Mutational study of an antibody Fv against a Rathayibacter DUF222 protein

The target is a DUF222 domain-containing protein from Rathayibacter, or possibly one domain of it: MGTIDACRLLADRVEALAASDPPPRALIRAVARDIAGIRGGFLGPLDLLSGGRNRIRGRGFAEPYDDDTRGQARHFAGVAGATLHLGGPLAHLLLRTVGGDAAGSADDRLTRRAVEWSRLLRRGRLPVGDAGEWIRREICDCG

The starting Fv, numbered sequentially along each chain, is: VH: QVQLQQSGAELVKPGASVKLSCKASGYIFEDADIYWVKQRPGQGLEWIGEINPENGVTNFNEKFKSKATLTVDKSSSTAYMQLSSLTSEDSAVYYCTRGRRSGYWGQGTLVTVSA VL: DIQMTQSPASLSVSVGETVTITCRASENIGIKLAWYQQKQGKSPQLLVYAANILGDGVPSRFSGSGSGTQYSLKINSLQSEDFGSYYCQHYYTYPLTFGGGTKLEIK

Backbone model:
Amino acid sequence: MGTIDACRLLADRVEALAASDPPPRALIRAVARDIAGIRGGFLGPLDLLSGGRNRIRGRGFAEPYDDDTRGQARHFAGVAGATLHLGGPLAHLLLRTVGGDAAGSADDRLTRRAVEWSRLLRRGRLPVGDAGEWIRREICDCG
Amino acid sequence: QVQLQQSGAELVKPGASVKLSCKASGYIFEDADIYWVKQRPGQGLEWIGEINPENGVTNFNEKFKSKATLTVDKSSSTAYMQLSSLTSEDSAVYYCTRGRRSGYWGQGTLVTVSA
Amino acid sequence: DIQMTQSPASLSVSVGETVTITCRASENIGIKLAWYQQKQGKSPQLLVYAANILGDGVPSRFSGSGSGTQYSLKINSLQSEDFGSYYCQHYYTYPLTFGGGTKLEIK
Repeated sequence: MGTIDACRLLADRVEALAASDPPPRALIRAVARDIAGIRGGFLGPLDLLSGGRNRIRGRGFAEPYDDDTRGQARHFAGVAGATLHLGGPLAHLLLRTVGGDAAGSADDRLTRRAVEWSRLLRRGRLPVGDAGEWIRREICDCG
Repeated sequence: QVQLQQSGAELVKPGASVKLSCKASGYIFEDADIYWVKQRPGQGLEWIGEINPENGVTNFNEKFKSKATLTVDKSSSTAYMQLSSLTSEDSAVYYCTRGRRSGYWGQGTLVTVSA
Repeated sequence: DIQMTQSPASLSVSVGETVTITCRASENIGIKLAWYQQKQGKSPQLLVYAANILGDGVPSRFSGSGSGTQYSLKINSLQSEDFGSYYCQHYYTYPLTFGGGTKLEIK
């Protein structure tokens, strides 16, 4: 089937957005907007509650992060955006409660990785130039 | 929250056709494929085929390719399976599922083909 | 088509026992294997996917293992609600196929 590899497209889009060497928070905000339709500022939380927009429909996520839908790129990008407004723990709690992520689900596991990705970038432990490769290595299906 | 609500039981005569429905809610309908599975009384499970609601593309188990027709209506978030030229071998419970190995199954529709 | 061979076909066991059900694929399917439980008159319920990842809400007494062509579902400390039929299914390639099932009866 001609299913789009959304995980690799997500990684490619992150790499393209990182090409101008933006500050980490600017990269994360751009990723959330471009991939999940999560607007910046005060409207961001409202977009998160509505589920954002699925701008890269497809598959390609490793099995632990795959909910068997074409929406996981939106999920990753949206969670990353949420961390800018709420921080990691509150973003995770929001998605577990209002967002519907069951504990131990593929969505919950992907949420944890998106929070981690955001934190590594914001703390300078992951250079923005490596942000896309991290996703390819850690999140995408290698086979 | 994800629910697949299937249409009610059908009692039909040999040679007729029947159209089963599967209404999806609790997720974005276009984001996941709808699979159809047959289970004859007291027997195992057979995959019939799938449809991608985004573009209408289908894949079938060759055994069912001439028996089943799969369609979707995006506006009502509903998938349909039409079974044609019914015989007693078609008497079964038919399930729809979201995805190839998802935990979301419809409740099943019993089809009984009886003279 | 990939044939899925399940064993045993039926099994009668007591509450508290440990049960293992096996499934063999006629070709290498990697980890693309799921297990389902079906209680009488109900829809199948996902227990395991990717050979060893538990489905949402599935009790930890269930576990899956295997890769390639040989797979197992293990139920530790069997509970009375665990009786019913169990099916393996591959999702490696078309057509998707199921094992013949294992009927688990409480002794």

All structures and binding outcomes here are computed predictions, not measurements.

The first mutant combines heavy-chain A32S, in CDR-H1, with light-chain L96F, in CDR-L3. Ala32 rests against target Thr69, while Leu96 has no stable contact. The pair appears, in prediction, to impair binding. Ser32 hydrogen-bonds to the backbone of target Asp68, and Phe96 gains no contact. Heavy-chain Asp31 loses its salt bridge to target Arg74, and heavy-chain Arg100 those to target Asp66 and Asp68, so the new bond may come at the expense of neighbouring interactions.

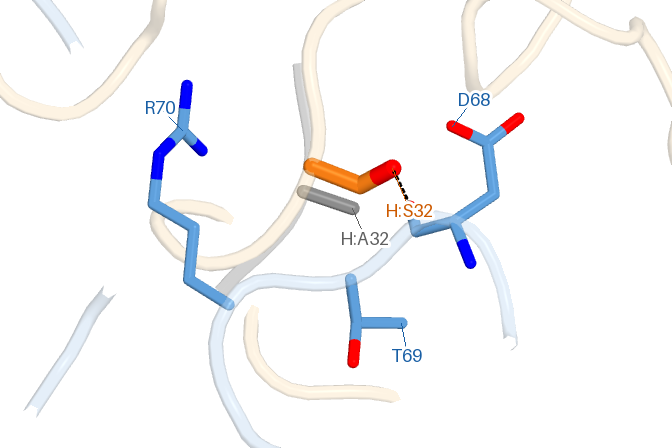
Heavy-chain A32S beside target Asp68, Thr69 and Arg70, with the old side chain gray, the new one orange and target residues blue. These views use one predicted model apiece and draw its polar contacts as dashes; only those that persist from model to model count as bonds in the text.

Light-chain I53L and Y91W alter CDR-L2 and CDR-L3. Ile53 lies against target Glu63 and Pro64, and Tyr91 both touches and hydrogen-bonds to Glu63. Should these mutations be made, recognition of the target is expected to deteriorate. Leu53 keeps only Pro64, and Trp91, lacking the hydroxyl, merely grazes Glu63. A looser hold on that glutamate is the likely cost.

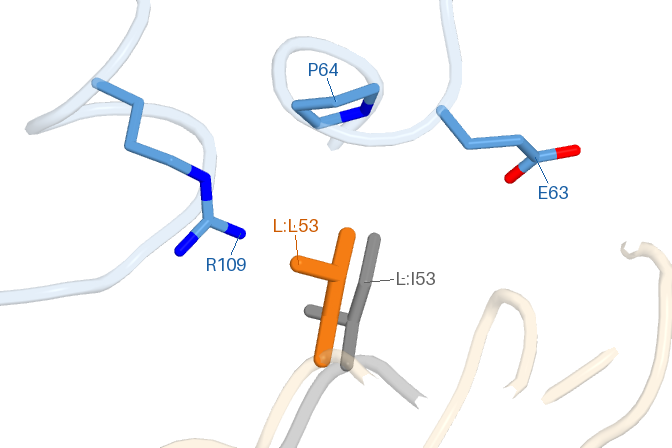
Light-chain I53L with target Glu63, Pro64 and Arg109.

Heavy-chain I28V is paired with heavy-chain R100L. Ile28, in CDR-H1, brushes target Arg74. Arg100, in CDR-H3, forms salt bridges with target Asp66 and Asp68, hydrogen-bonds to Asp68 through its backbone and lies near the like-charged target Arg59. Modeling suggests that the binder loses affinity. Leu100 keeps only the backbone bond, Val28 makes no lasting contact, and heavy-chain Asp31 parts from target Arg74. Removing a positive charge beside an acidic loop may contribute.

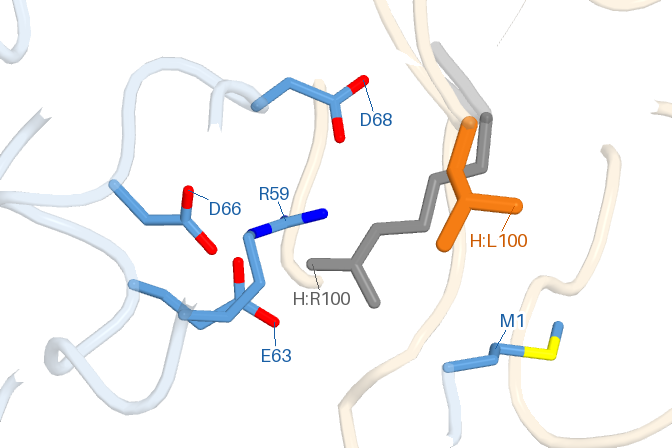
Heavy-chain R100L with target Arg59, Asp66 and Asp68.

Heavy-chain R101F and light-chain K32S replace basic residues in CDR-H3 and CDR-L1. Arg101 forms salt bridges with target Glu63 and Asp66, hydrogen-bonds to the Asp66 backbone, and lies against Asp68, which its own backbone also bonds. Lys32 pairs with Glu63. The mutations appear to impair predicted binding severely. No reliable complex is obtained, plausibly because Glu63 is deprived of its positive partners.

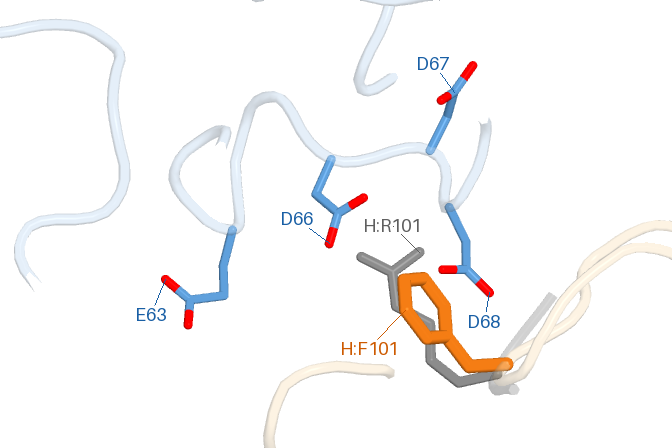
Heavy-chain R101F with target Glu63, Asp66, Asp67 and Asp68.

Heavy-chain N59M changes a CDR-H2 residue with no regular contact, while heavy-chain R100K replaces the arginine facing target Asp66 and Asp68. With both made, predicted recognition continues essentially unaltered, and the parent is kept. Met59 just reaches target Met1. Lys100 keeps the backbone bond to Asp68 but forms no salt bridges, suggesting that a nearby positive charge may suffice here.

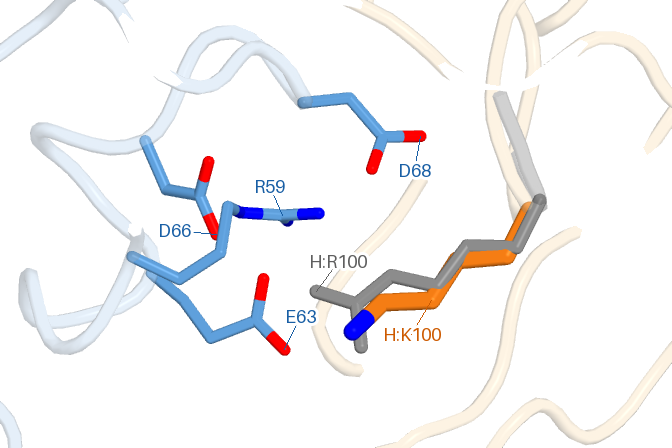
Heavy-chain R100K with target Arg59, Asp66 and Asp68.

Heavy-chain N52E acts alone on a CDR-H2 asparagine that hydrogen-bonds to target Arg70. Modeling suggests that the binder gains affinity, and this mutant becomes the parent. Glu52 lies along Arg70 and forms a salt bridge with it. Heavy-chain Glu30 and Glu54 give up their bonds to Arg70, while heavy-chain Asp33 gains a salt bridge to target Arg59. The longer side chain probably fits this basic patch better and lets its neighbours find other partners.

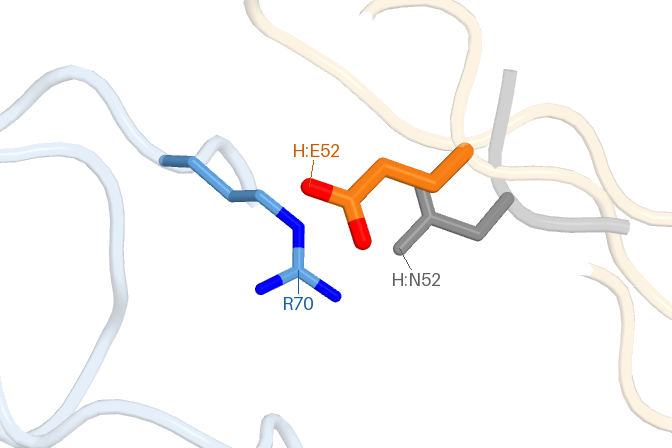
Heavy-chain N52E with target Arg70.

Heavy-chain G99K and R100W alter adjacent CDR-H3 positions. Gly99 skims target Asp68, and Arg100 now touches target Met1 and Arg59 besides pairing with Asp66 and Asp68. The combination appears to weaken predicted binding greatly. The mutant cannot be placed with confidence. Added bulk or lost glycine flexibility could distort the loop, but neither mutation is tested alone.

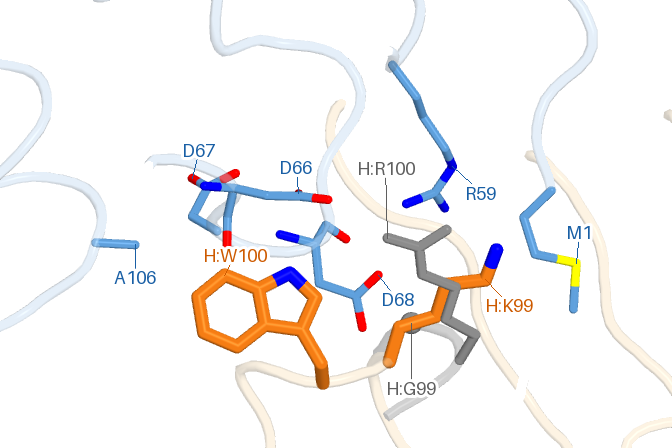
Heavy-chain G99K and R100W, laid onto the parent's pose, with target Arg59, Asp66, Asp67 and Asp68.

Heavy-chain D31R is combined with heavy-chain R100K, again at the position facing target Asp66 and Asp68. Asp31, in CDR-H1, forms salt bridges with target Arg57 and Arg74, a hydrogen bond with Asn54 and a backbone bond with Arg70. Should both be made, recognition is expected to deteriorate sharply. Of those bonds Arg31 keeps only the backbone one, and it presses against the like-charged Arg74. Lys100 retains its salt bridges here and was tolerated earlier, so the charge reversal is the likelier cause.

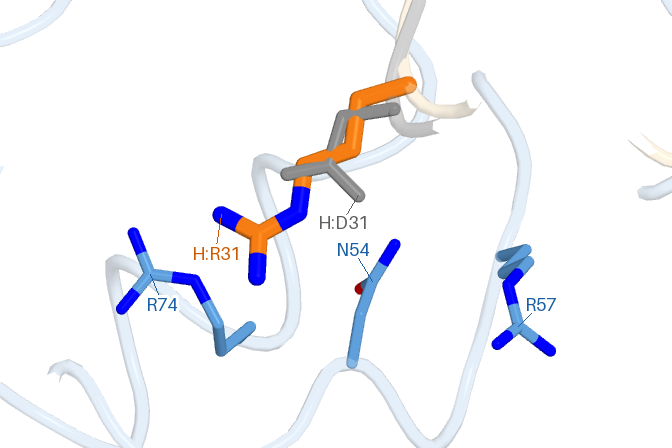
Heavy-chain D31R with target Asn54, Arg57 and Arg74.

Heavy-chain E52N restores the original residue in place of the glutamate paired with target Arg70, and light-chain L96H replaces a leucine now touching target Met1. Modeling suggests a loss of affinity. His96 leaves Met1, Asn52 hydrogen-bonds to Arg70, heavy-chain Glu30 and Glu54 return from target Arg57 to Arg70, and heavy-chain Asp33 loses target Arg59. The earlier gain seems to be undone, although L96H may contribute.

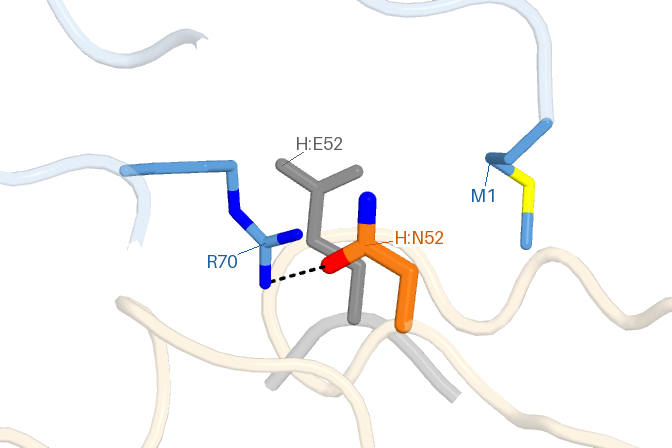
Heavy-chain E52N with target Met1 and Arg70.

Heavy-chain R101H singly replaces the arginine that pairs with target Glu63 and bonds to Asp66 and Asp68. It appears to impair predicted binding severely. His101 still contacts both aspartates, but the salt bridge to Glu63 disappears. Heavy-chain Arg98 also loses its bond to the target Asp67 backbone, and light-chain Tyr91 its packing against Glu63. Histidine, shorter and mostly neutral, probably lacks the reach and charge this acidic loop calls for.

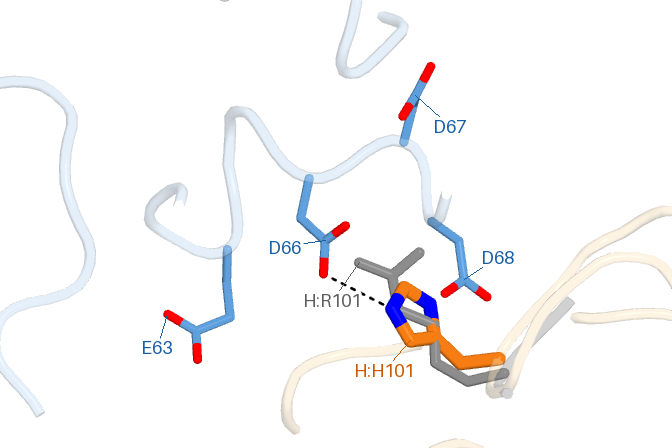
Heavy-chain R101H with target Glu63, Asp66, Asp67 and Asp68.

Heavy-chain D33F and Y35F both fall in CDR-H1. Asp33 forms salt bridges with target Arg59 and Arg70, whereas Tyr35 only brushes Arg59. Should both be made, predicted recognition deteriorates greatly. No dependable binding mode emerges. Exchanging a carboxylate between arginines for a neutral ring is a plausible cause, though the lost tyrosine hydroxyl may also matter.

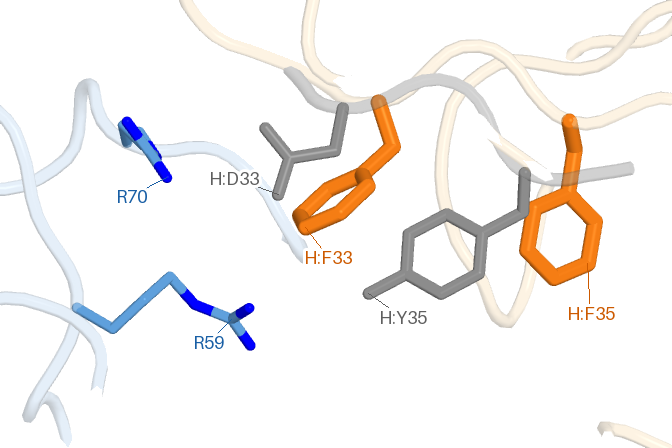
Heavy-chain D33F and Y35F with target Arg59 and Arg70.

Heavy-chain D33A shortens the same partner of target Arg59 and Arg70, and light-chain D56Y replaces a CDR-L2 residue resting on target Ser105. Modeling suggests a large loss of affinity. Tyr56 settles against target Ala102, Ala33 makes no stable contact, and heavy-chain Glu52 no longer lies along Arg70. Since small and large neutral replacements of Asp33 both accompany large losses, its charge probably matters, although neither is tested alone.

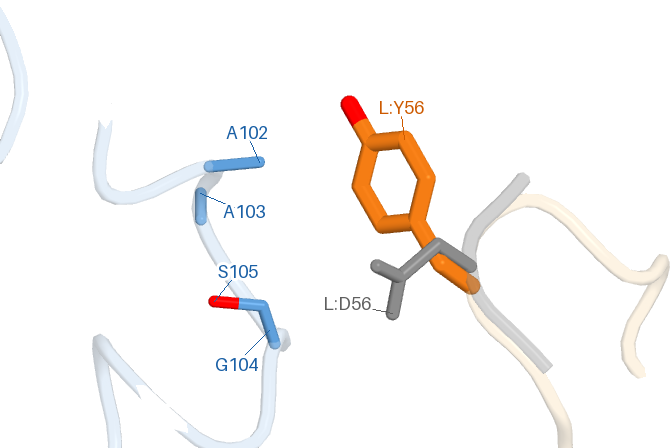
Light-chain D56Y with target Ala102, Ala103, Gly104 and Ser105.

Light-chain A50G and T93N alter CDR-L2 and CDR-L3. Ala50 sits against target Glu63, and Thr93 grazes target Met1. The pair appears to improve predicted binding, and both mutations enter the parent. Gly50 has only marginal contact with Glu63, Asn93 has no stable partner, and heavy-chain Arg100 leaves Met1. These contacts do not explain the gain.

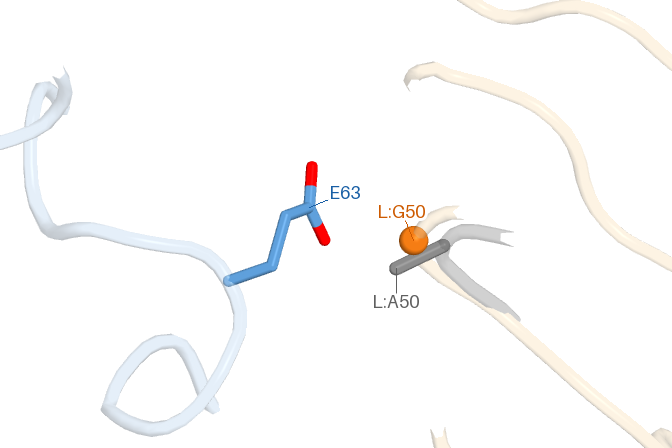
Light-chain A50G with target Glu63.

Heavy-chain R101K replaces the arginine paired with target Glu63 and Asp66, while light-chain G50H enlarges the glycine bordering Glu63. With both made, recognition is expected to deteriorate sharply, and the complex is too uncertain to interpret. Lysine keeps the charge but lacks arginine's broad hydrogen-bonding guanidinium group; histidine might also crowd Glu63.

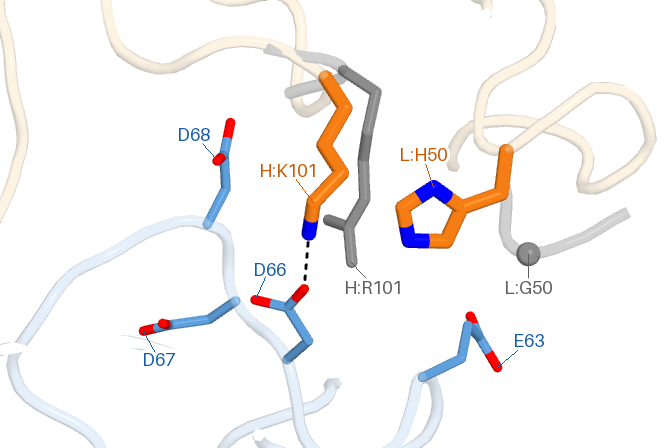
Heavy-chain R101K and light-chain G50H with target Glu63, Asp66, Asp67 and Asp68.

Heavy-chain E52Y replaces the glutamate paired with target Arg70, and light-chain Y94S changes a CDR-L3 residue without a stable contact in this parent. Modeling suggests that the binder gains affinity, and both are carried forward. Tyr52 lies against Arg70 and hydrogen-bonds to target Arg57, which loses its salt bridge to heavy-chain Glu54. Ser94 gains no contact. Reach and packing may therefore matter more than charge at position 52, although an indirect effect of Y94S remains possible.

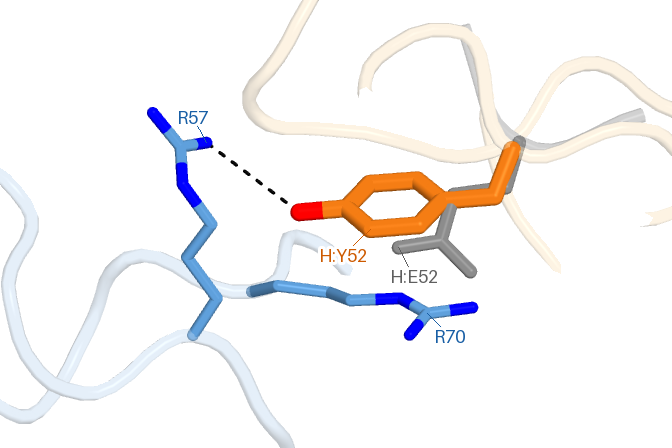
Heavy-chain E52Y with target Arg57 and Arg70.

Heavy-chain R101P and light-chain G50S revisit the arginine engaging target Glu63, Asp66 and Asp68 and the glycine beside Glu63. They appear to impair predicted binding severely, leaving no credible complex. Proline removes both the charge and the backbone amide hydrogen, and it constrains the loop, making it a likelier cause than the small serine.

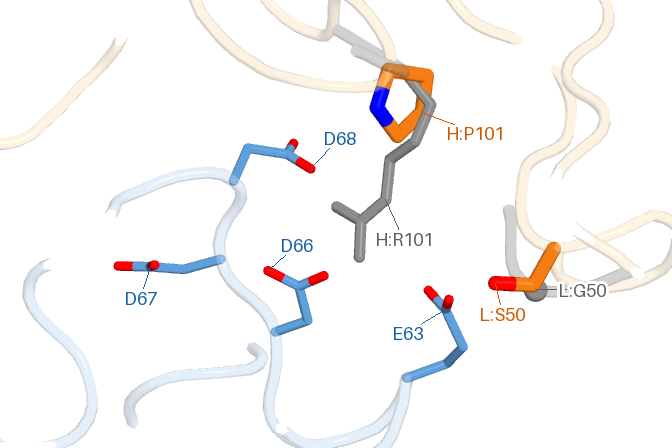
Heavy-chain R101P and light-chain G50S with target Glu63, Asp66, Asp67 and Asp68.

Heavy-chain Y52N replaces the tyrosine spanning target Arg57 and Arg70, and light-chain I31N changes a CDR-L1 residue lying against target Glu63. Should both be made, recognition is expected to deteriorate greatly. Asn31 scarcely reaches Glu63, and Asn52 bonds only to Arg70. Once again heavy-chain Glu30 and Glu54 shift from Arg57 to Arg70, and heavy-chain Asp33 loses target Arg59. This recurring arrangement seems less favorable, though weaker packing on Glu63 may add to the loss.

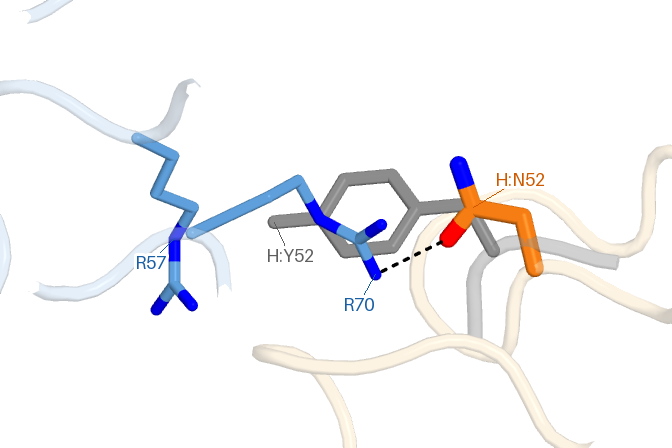
Heavy-chain Y52N with target Arg57 and Arg70.

The best design carries heavy-chain N52Y and light-chain A50G, T93N and Y94S relative to the start. It is predicted to bind far better than the starting Fv, with a confidently modeled interface. Its sequence is: VH: QVQLQQSGAELVKPGASVKLSCKASGYIFEDADIYWVKQRPGQGLEWIGEIYPENGVTNFNEKFKSKATLTVDKSSSTAYMQLSSLTSEDSAVYYCTRGRRSGYWGQGTLVTVSA VL: DIQMTQSPASLSVSVGETVTITCRASENIGIKLAWYQQKQGKSPQLLVYGANILGDGVPSRFSGSGSGTQYSLKINSLQSEDFGSYYCQHYYNSPLTFGGGTKLEIK

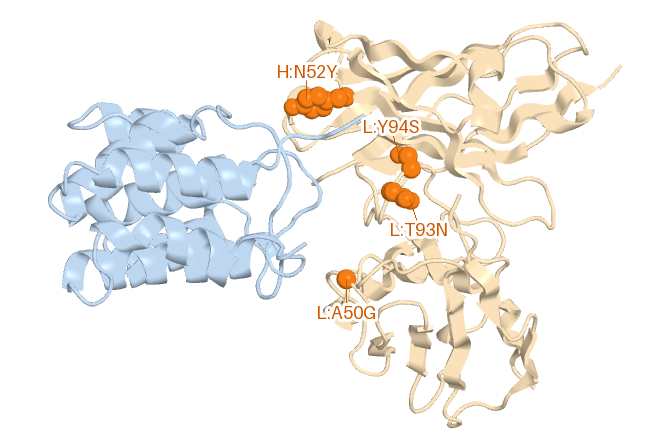
The final complex, with the target pale blue, the binder pale orange and side chains differing from the start as orange spheres.

The predictions favor a binder that complements both a basic and an acidic patch on this target. Against target Arg57, Arg59, Arg70 and Arg74, they favor aspartates at heavy-chain positions 31 and 33 and a long side chain at heavy-chain 52, with tyrosine in the best design and glutamate outperforming asparagine. Against target Glu63, Asp66 and Asp68, they favor arginine specifically at heavy-chain 101 and a positive residue at heavy-chain 100, where lysine seems acceptable. Around target Glu63, the favored light chain keeps Ile31, Lys32, Ile53 and Tyr91 and a small residue at position 50, though this evidence comes from paired mutations. The predictions argue against neutralizing or reversing the CDR-H1 aspartates, replacing heavy-chain Arg101, adding bulk at heavy-chain 99 and 100, and loosening the contacts around target Glu63.